# Mutating a minibinder against cytidine deaminase

How can a small protein grip a surface where greasy and charged side chains lie side by side? This site, on a cytidine deaminase from candidate phyla bacteria, consists of a helix that mixes the two and a neighbouring acidic loop with its flanking strands. No binding was measured: every structure and outcome here comes from a prediction.

Target sequence: MVTDLELKYLIEKAKLARENAFVPRSSHKVGACILTEDGEYFEGCNVESIISGLGTCAERAAIDHAVIHGKYNFKALVSFDAKINFPCGACLQYLLEFYQVSEKEITIISADMEGNIKTNSLFELQPHGYLTENNLDSLKSYKDKM

Starting binder, 92 residues: DDEIVDRVFDDVIDFFDDYLRRRGYDDYEIDIEVDNSENPNDSIYLFEVDVTVIDNDDGDVIVDAVVYARVHIDDDGDLSIDAFVEIYDRRR

Structure prediction before any mutation:
Amino acid sequence: MVTDLELKYLIEKAKLARENAFVPRSSHKVGACILTEDGEYFEGCNVESIISGLGTCAERAAIDHAVIHGKYNFKALVSFDAKINFPCGACLQYLLEFYQVSEKEITIISADMEGNIKTNSLFELQPHGYLTENNLDSLKSYKDKM
Amino acid sequence: DDEIVDRVFDDVIDFFDDYLRRRGYDDYEIDIEVDNSENPNDSIYLFEVDVTVIDNDDGDVIVDAVVYARVHIDDDGDLSIDAFVEIYDRRR
Repeated sequence: MVTDLELKYLIEKAKLARENAFVPRSSHKVGACILTEDGEYFEGCNVESIISGLGTCAERAAIDHAVIHGKYNFKALVSFDAKINFPCGACLQYLLEFYQVSEKEITIISADMEGNIKTNSLFELQPHGYLTENNLDSLKSYKDKM
Repeated sequence: DDEIVDRVFDDVIDFFDDYLRRRGYDDYEIDIEVDNSENPNDSIYLFEVDVTVIDNDDGDVIVDAVVYARVHIDDDGDLSIDAFVEIYDRRR
């Protein structure tokens, strides 16, 4: 369960990261921050490309940021935008794979510039997502890593 | 744990000393109080710290602020602090 101080810190990290978004095409800035089970924070922002398929959403950037630091067990992810908005289905599906690592549900939080906050579980937003049976032992081997 | 709080207070004092000197204050009192704290694991502490600054020249409150601090203790026992500050400046 995400505490009030954890939530405040997640939102502020996501809000700050949003300001660095690279959005020459849309001007639509998004920030994100992921909290690991061991209490570490990894932020991300969206990065657009003129070449379709090269861009990265804020949520994926935050997850990948955590992974390059050897973190695979996630407690919560905040998305911060001008208005309440939720991670796209691709990002939610990506998080489902990390749920299969940790076997702990991940809290998804949406926050906006007006101070609105909405909290959902990963399964509330992606109830019928793909859960692999292939390579499951390999995925679970990351549960005990840093 | 008393070392952790002391470190947070020192960093808060340093920040507000700089903030106030840049604004021309030279005789003030900084009152700091922990409002909330959490210890989610052995390596992490989170703090909400209330700060009140009083101008000693006239006794007025010139700043109310809240500091949110995250303290990380590394494997060597060294502390690092990452914080953000919400300032409610009462002087116009």

All mutations are in the binder. Each mutant is made from and compared with the reference, the best design so far, which is initially the starting binder.

## N36A

Binder N36, on strand 1, rests against target L5. How would you characterise the binding of N36A?

Binding is predicted to be impaired, and the mutant has no reliable placement on the target. Alanine may be too short to cover the leucine.

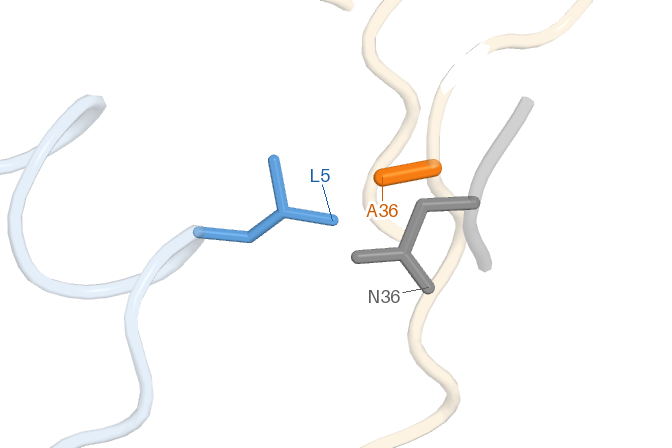
N36A beside target L5, with the old side chain gray, the new one orange and target residues blue. Throughout, dashed lines are the polar contacts of just the one model drawn; the text follows the consensus of the predictions, so the two can differ.

## E38N

Binder E38, on strand 1, hydrogen-bonds to target T3 and touches T3 and L5. In short, what is the expected effect of E38N?

It is expected to diminish binding, leaving the pose uncertain. Asparagine is shorter and uncharged, so it may be a poorer partner for the start of the target helix.

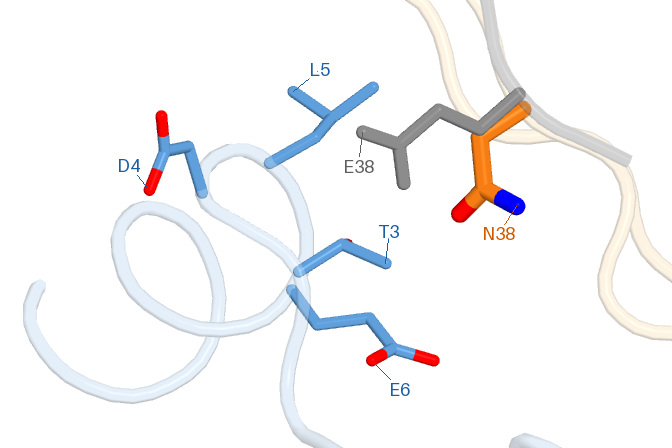
E38N with target T3, D4, L5 and E6.

## E38Q, R70H and D82W

Binder E38 changes along with R70 and D82. R70, on strand 3, touches target Y9 and Y41 and bonds to the G39 backbone. D82, on strand 4, hydrogen-bonds to target Y9 and forms a salt bridge with K13. Do E38Q, R70H and D82W favour or disfavour binding?

They are predicted to disfavour it, and no dependable pose emerges. Several polar contacts are at stake, so no single mutation can be blamed.

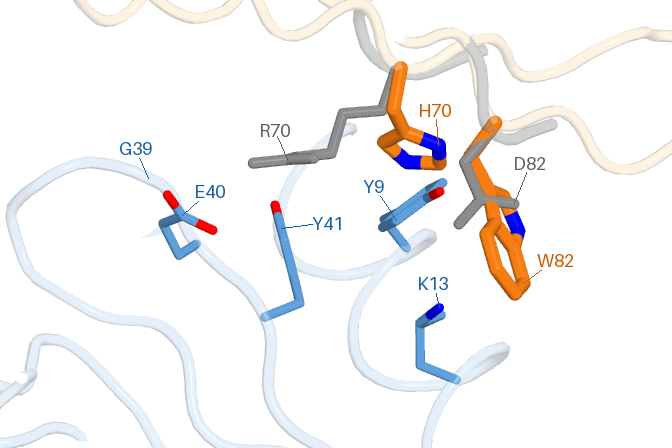
R70H and D82W, overlaid on the reference pose, with target Y9, K13, G39, E40 and Y41.

## E86A

Binder E86, on strand 4, pairs with target K8 but lies near the like-charged E12. Does E86A leave binding intact?

Yes, and it is predicted to improve it. Alanine sits against target E12, while binder E48 takes over the salt bridge with K8. Binder E38 gains a bond to the target L5 backbone, though binder N41 loses its bond to target D38. Relief of repulsion is the likely benefit. This mutant becomes the reference.

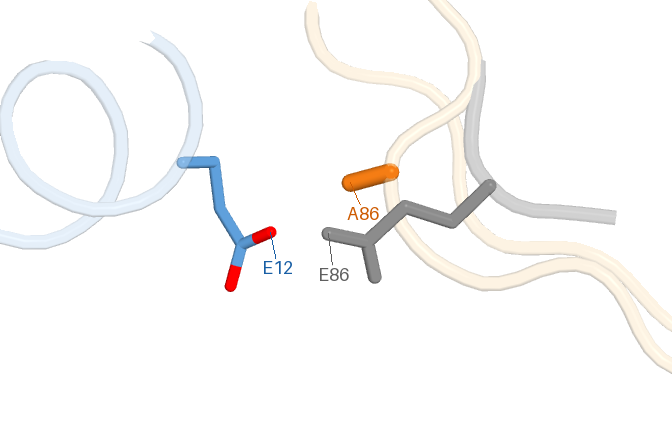
E86A with target E12, the old binder overlaid on the new pose.

## L46F, E48Q and F84I

On strand 2, binder L46 touches target L5, E6 and Y9, and binder E48 pairs with target K8. On strand 4, binder F84 covers target Y9, E12, K13 and L16. If L46F, E48Q and F84I are introduced, is binding predicted to drop?

Yes, sharply, and the binder's position becomes unclear. A rigid ring at 46 might crowd the helix, but the effects cannot be separated.

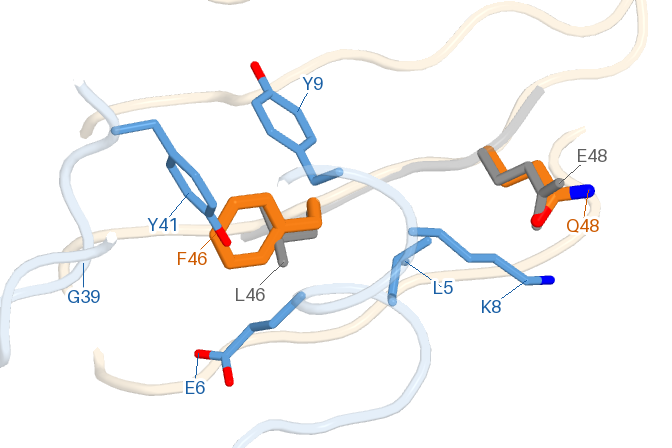
L46F and E48Q, overlaid on the reference pose, with target L5, E6, K8, Y9, G39 and Y41.

## S37N, F47V and D82E

Binder S37 and F47, on strands 1 and 2, only graze target L5. Binder D82 bonds to target Y9 and K13. Which way do S37N, F47V and D82E shift affinity?

Predicted affinity falls steeply, with no settled pose. Glutamate keeps the charge at 82, so its extra length or the other mutations may be responsible.

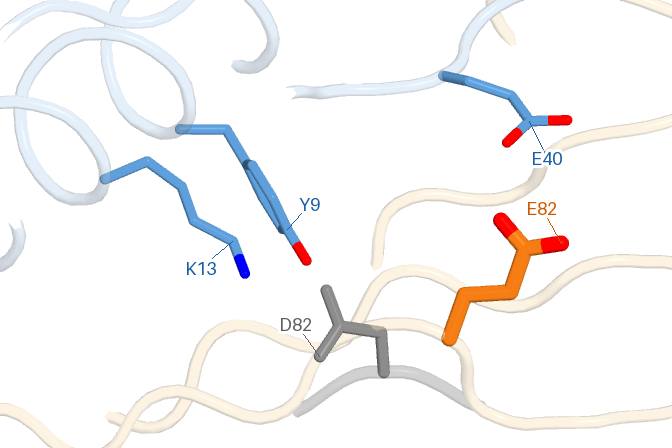
D82E, overlaid on the reference pose, with target Y9, K13 and E40.

## A83G

Binder A83, on strand 4, has no lasting contact with the target. How would you describe the effect of A83G?

Predicted binding is severely impaired, and the placement is unreliable. Contacts do not explain this. Glycine may loosen the strand that carries binder D82 and F84.

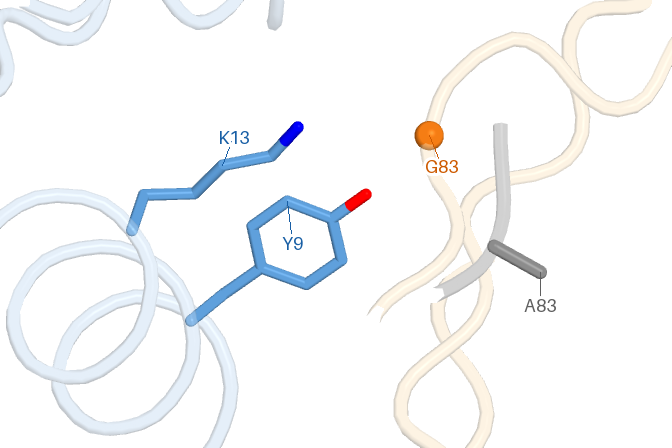
A83G, overlaid on the reference pose, with target Y9 and K13.

## E38Y

Binder E38 now hydrogen-bonds to target T3 and the L5 backbone, and touches L5. Briefly, what should E38Y do?

It is expected to diminish binding greatly, with no trustworthy pose. A carboxylate suits the free backbone NH groups at the start of a helix, and a bulky phenol probably cannot stand in for it.

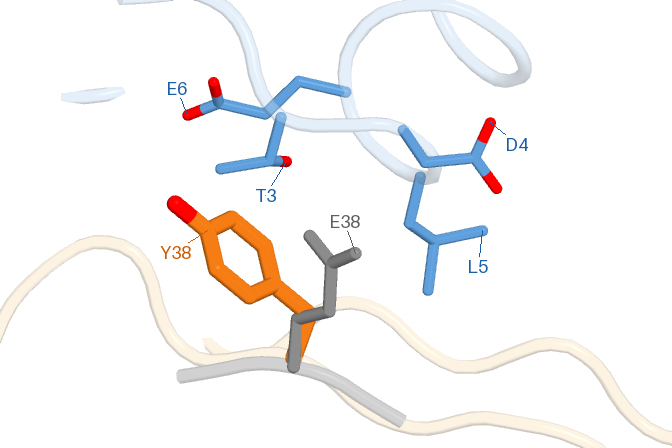
E38Y, overlaid on the reference pose, with target T3, D4, L5 and E6.

## F84V

Binder F84 spreads over target Y9, E12, K13 and L16. Is F84V favourable or unfavourable for binding?

It is predicted to be favourable. Valine gives up target L16 but keeps the other contacts, and binder N41 regains its bond to the target D38 backbone. A few contacts elsewhere lapse. Valine suits β-strands, and its smaller size may let the sheet sit more comfortably. The reference now carries E86A and F84V.

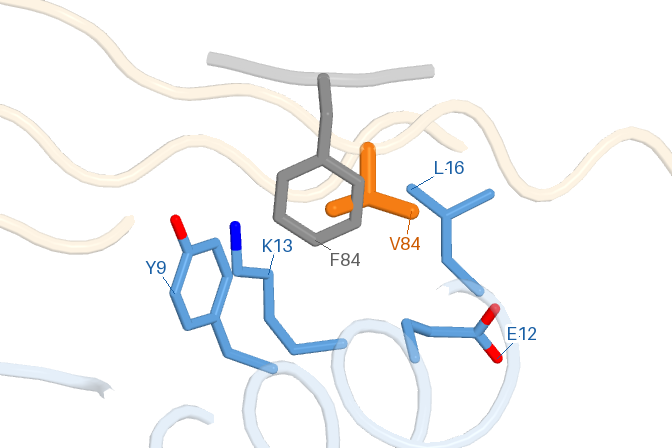
F84V with target Y9, E12, K13 and L16.

## N41R, D42P and A86G

Binder N41, in a loop, bonds to the target D38 backbone, while binder D42 has no regular partner. Binder A86 touches target E12. Does binding survive N41R, D42P and A86G?

Yes, it is predicted to be essentially untouched, so the reference stays. Arginine bonds to the target E37 backbone instead, proline stays clear of the target, and glycine only brushes target E12. Small gains and losses may cancel.

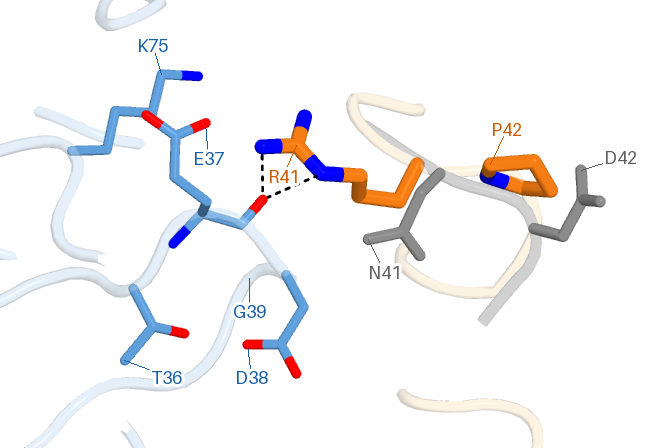
N41R and D42P with target T36, E37, D38, G39 and K75.

## F47I and E48L

Binder F47 skims target L5, and binder E48 pairs with target K8. Suppose F47I and E48L are introduced: is binding predicted to drop?

Yes, heavily, and the pose is in doubt. Leucine cannot form the salt bridge, but replacing F47 could also disturb the binder's own fold.

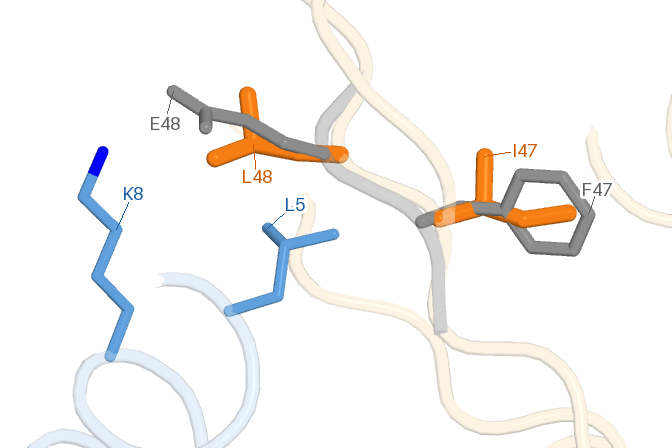
F47I and E48L with target L5 and K8.

## A69V, A83G and Y88R

Binder A69, on strand 3, lightly touches target Y9. Binder A83 and the loop residue Y88 make no steady target contact. In which direction do A69V, A83G and Y88R move affinity?

Downward, by prediction. These positions contact the target much as before, but elsewhere the binder loses its N41 bond to target D38, its Y68 contact with target L5 and its D82 backbone bond to target Y9. The effect seems indirect, in keeping with A83G alone.

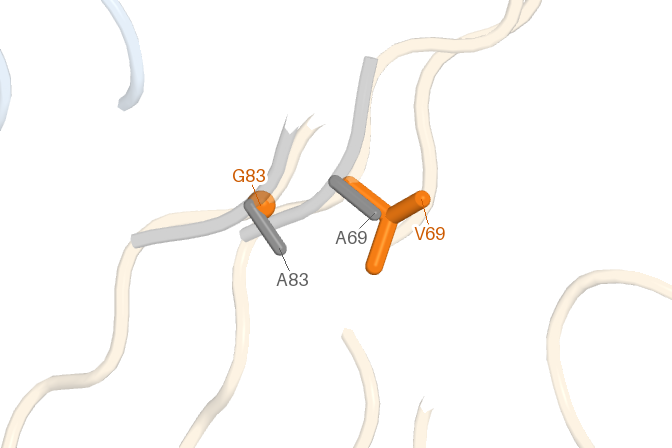
A69V and A83G, with no target residue close enough to draw.

## P40V, L46I and R70Y

Binder P40, in a loop, grazes target E6, and binder L46 touches target L5 and E6. Binder R70 meets target Y9, Y41 and the G39 backbone. How would you characterise binding with P40V, L46I and R70Y?

It is predicted to be badly impaired, with no convincing pose. A looser loop, altered branching at 46 or the lost charge at 70 could each contribute.

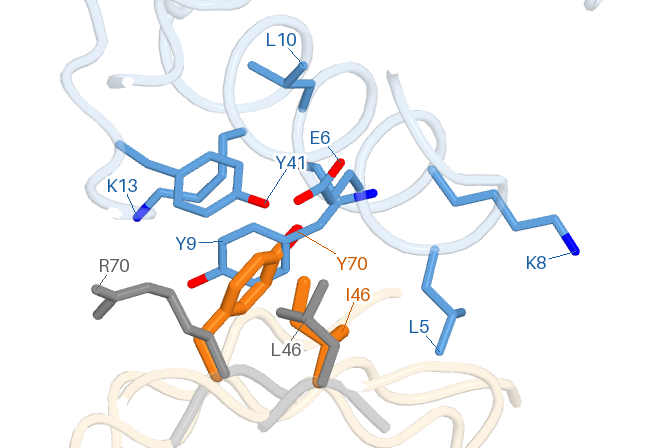
L46I and R70Y, overlaid on the reference pose, with target L5, E6, K8, Y9, L10, K13 and Y41.

## E38Y with V84 present

Binder E38 still bonds to target T3 and the L5 backbone. What is expected of E38Y in this reference?

Much weaker binding is expected, and the pose is again unresolved. Valine at 84 apparently makes the glutamate no easier to replace.

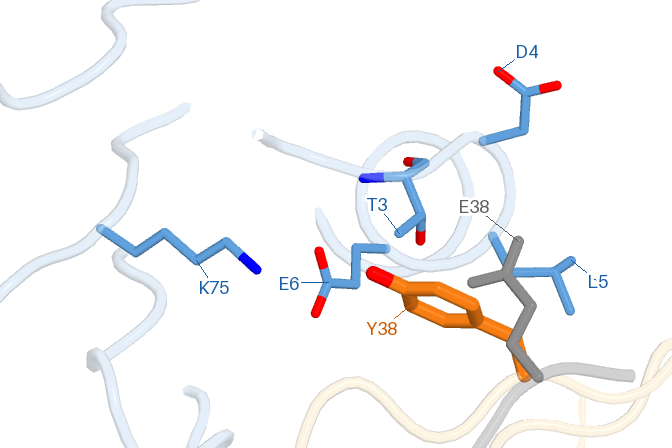
E38Y, overlaid on the reference pose, with target T3, D4, L5, E6 and K75.

## D82W

Binder D82 hydrogen-bonds to target Y9 and pairs with K13. Does D82W alone favour or disfavour binding?

It is predicted to disfavour it strongly, leaving no firm placement. Tryptophan removes the charge and adds bulk. Since D82E also belongs to a poorer mutant, size may matter as well as charge.

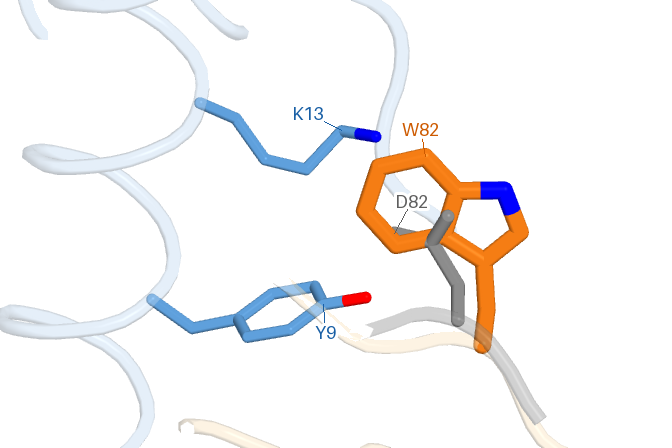
D82W with target Y9 and K13.

## E38L

Besides its hydrogen bonds, binder E38 lies against target L5. Does E38L preserve binding?

No, predicted binding is greatly impaired and the pose is unreliable. Leucine could offer a greasy contact but no hydrogen bonds. Together with E38N and E38Y, this suggests a need for glutamate's reach and charge.

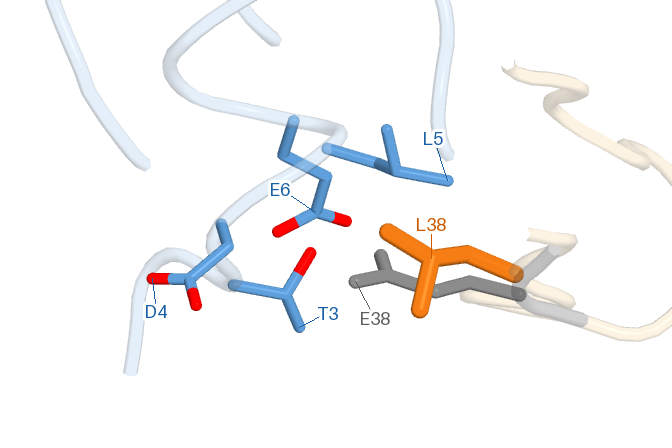
E38L, overlaid on the reference pose, with target T3, D4, L5 and E6.

## N41Y and R70K

Binder N41 bonds to the target D38 backbone. Binder R70 touches target Y9 and Y41 and bonds to the G39 backbone. Assuming N41Y and R70K, is binding predicted to drop?

No, it is predicted to rise. The new tyrosine lies along target E37, D38 and G39, hydrogen-bonding to the E37 backbone and K75. The lysine keeps both target tyrosine contacts and forms a salt bridge with target E40. Binder P40 and I44 also settle against target E6 and G39, respectively. Either mutation could drive the gain, and both enter the reference.

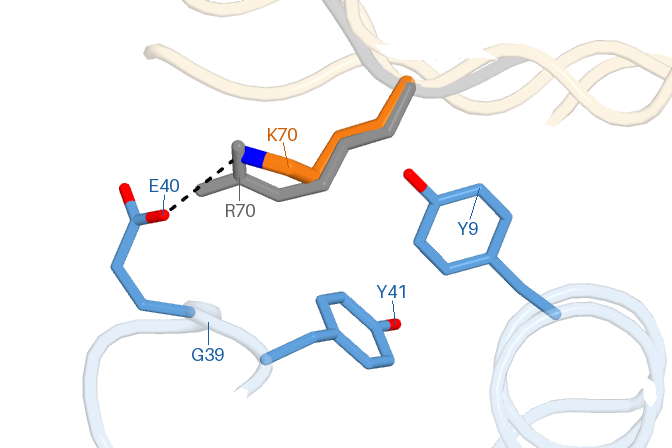
R70K with target Y9, G39, E40 and Y41.

## N39R, L46M and E48A

Binder N39, in a loop, has no stable target contact. Binder L46 touches target L5 and E6, and binder E48 pairs with target K8. Which way do N39R, L46M and E48A shift affinity?

Upward; predicted affinity rises. Methionine reaches target L5, E6, Y9 and Y41, while arginine finds no steady partner. Alanine only brushes target L5, so the K8 salt bridge is dispensable here. Flexible methionine may fill the space better, although no mutant isolates it. All three join the reference.

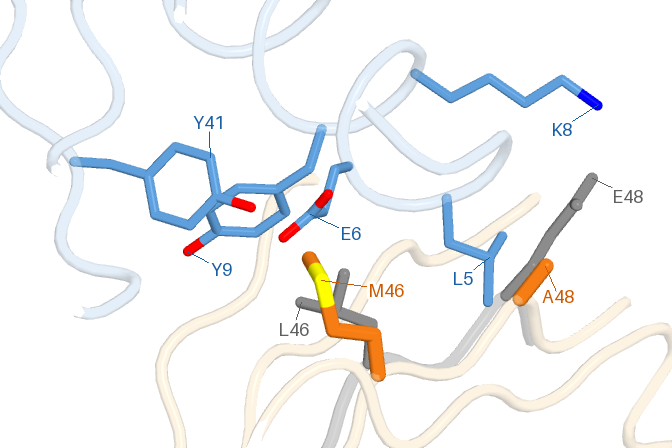
L46M and E48A with target L5, E6, K8, Y9 and Y41.

## Y41R

Binder Y41 covers target E37, D38 and G39 and bonds to the E37 backbone and K75. How would you describe the effect of Y41R?

Predicted binding is about unchanged, so the reference keeps tyrosine. Arginine forms a salt bridge with target E6, bonds to the T36 and E37 backbones and touches D38 and G39. Repulsion from nearby target K75 may offset these gains.

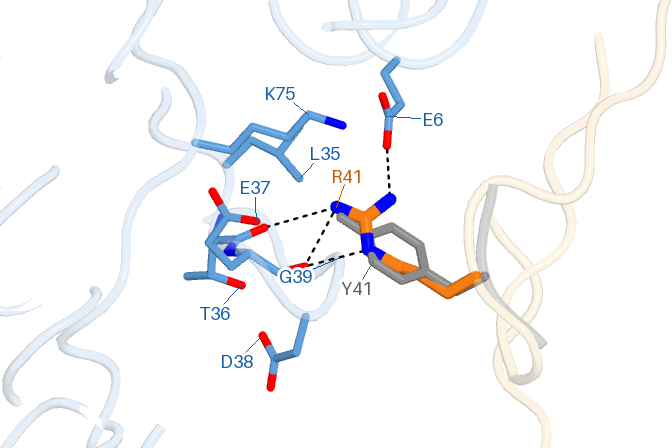
Y41R with target E6, L35, T36, E37, D38, G39 and K75.

## What this target wants

The best design carries N39R, N41Y, L46M, E48A, R70K, F84V and E86A. It is predicted to bind far better than the starting binder, and its interface is modelled with confidence.

Final sequence: DDEIVDRVFDDVIDFFDDYLRRRGYDDYEIDIEVDNSERPYDSIYMFAVDVTVIDNDDGDVIVDAVVYAKVHIDDDGDLSIDAVVAIYDRRR

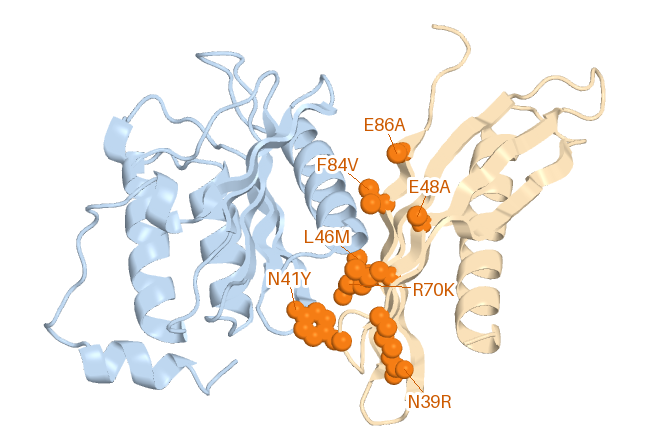
The final complex, with the target pale blue, the binder pale orange and side chains that differ from the start as orange spheres.

The predictions favour a sheet laid against the target helix, with binder N36, M46 and Y68 around target L5 and glutamate at binder 38 bonding to target T3 and the L5 backbone. Near target Y9 and E12, they favour small nonpolar side chains: valine at binder 84 and alanine at 86.

Toward the acidic loop, the favoured design uses lysine at binder 70 to touch target Y9 and Y41 and pair with E40. Binder 41 can be tyrosine or arginine, both long enough to lie along the loop and bond to its backbone. Flexible methionine at 46 also appears suitable, though it and the lysine are tested only alongside other mutations.

The predictions argue against replacing binder E38, trimming N36 to alanine, putting glycine at 83 or placing an acid at 86 beside target E12. They also disfavour tryptophan at 82, even though D82 is not among the final design's main contacts.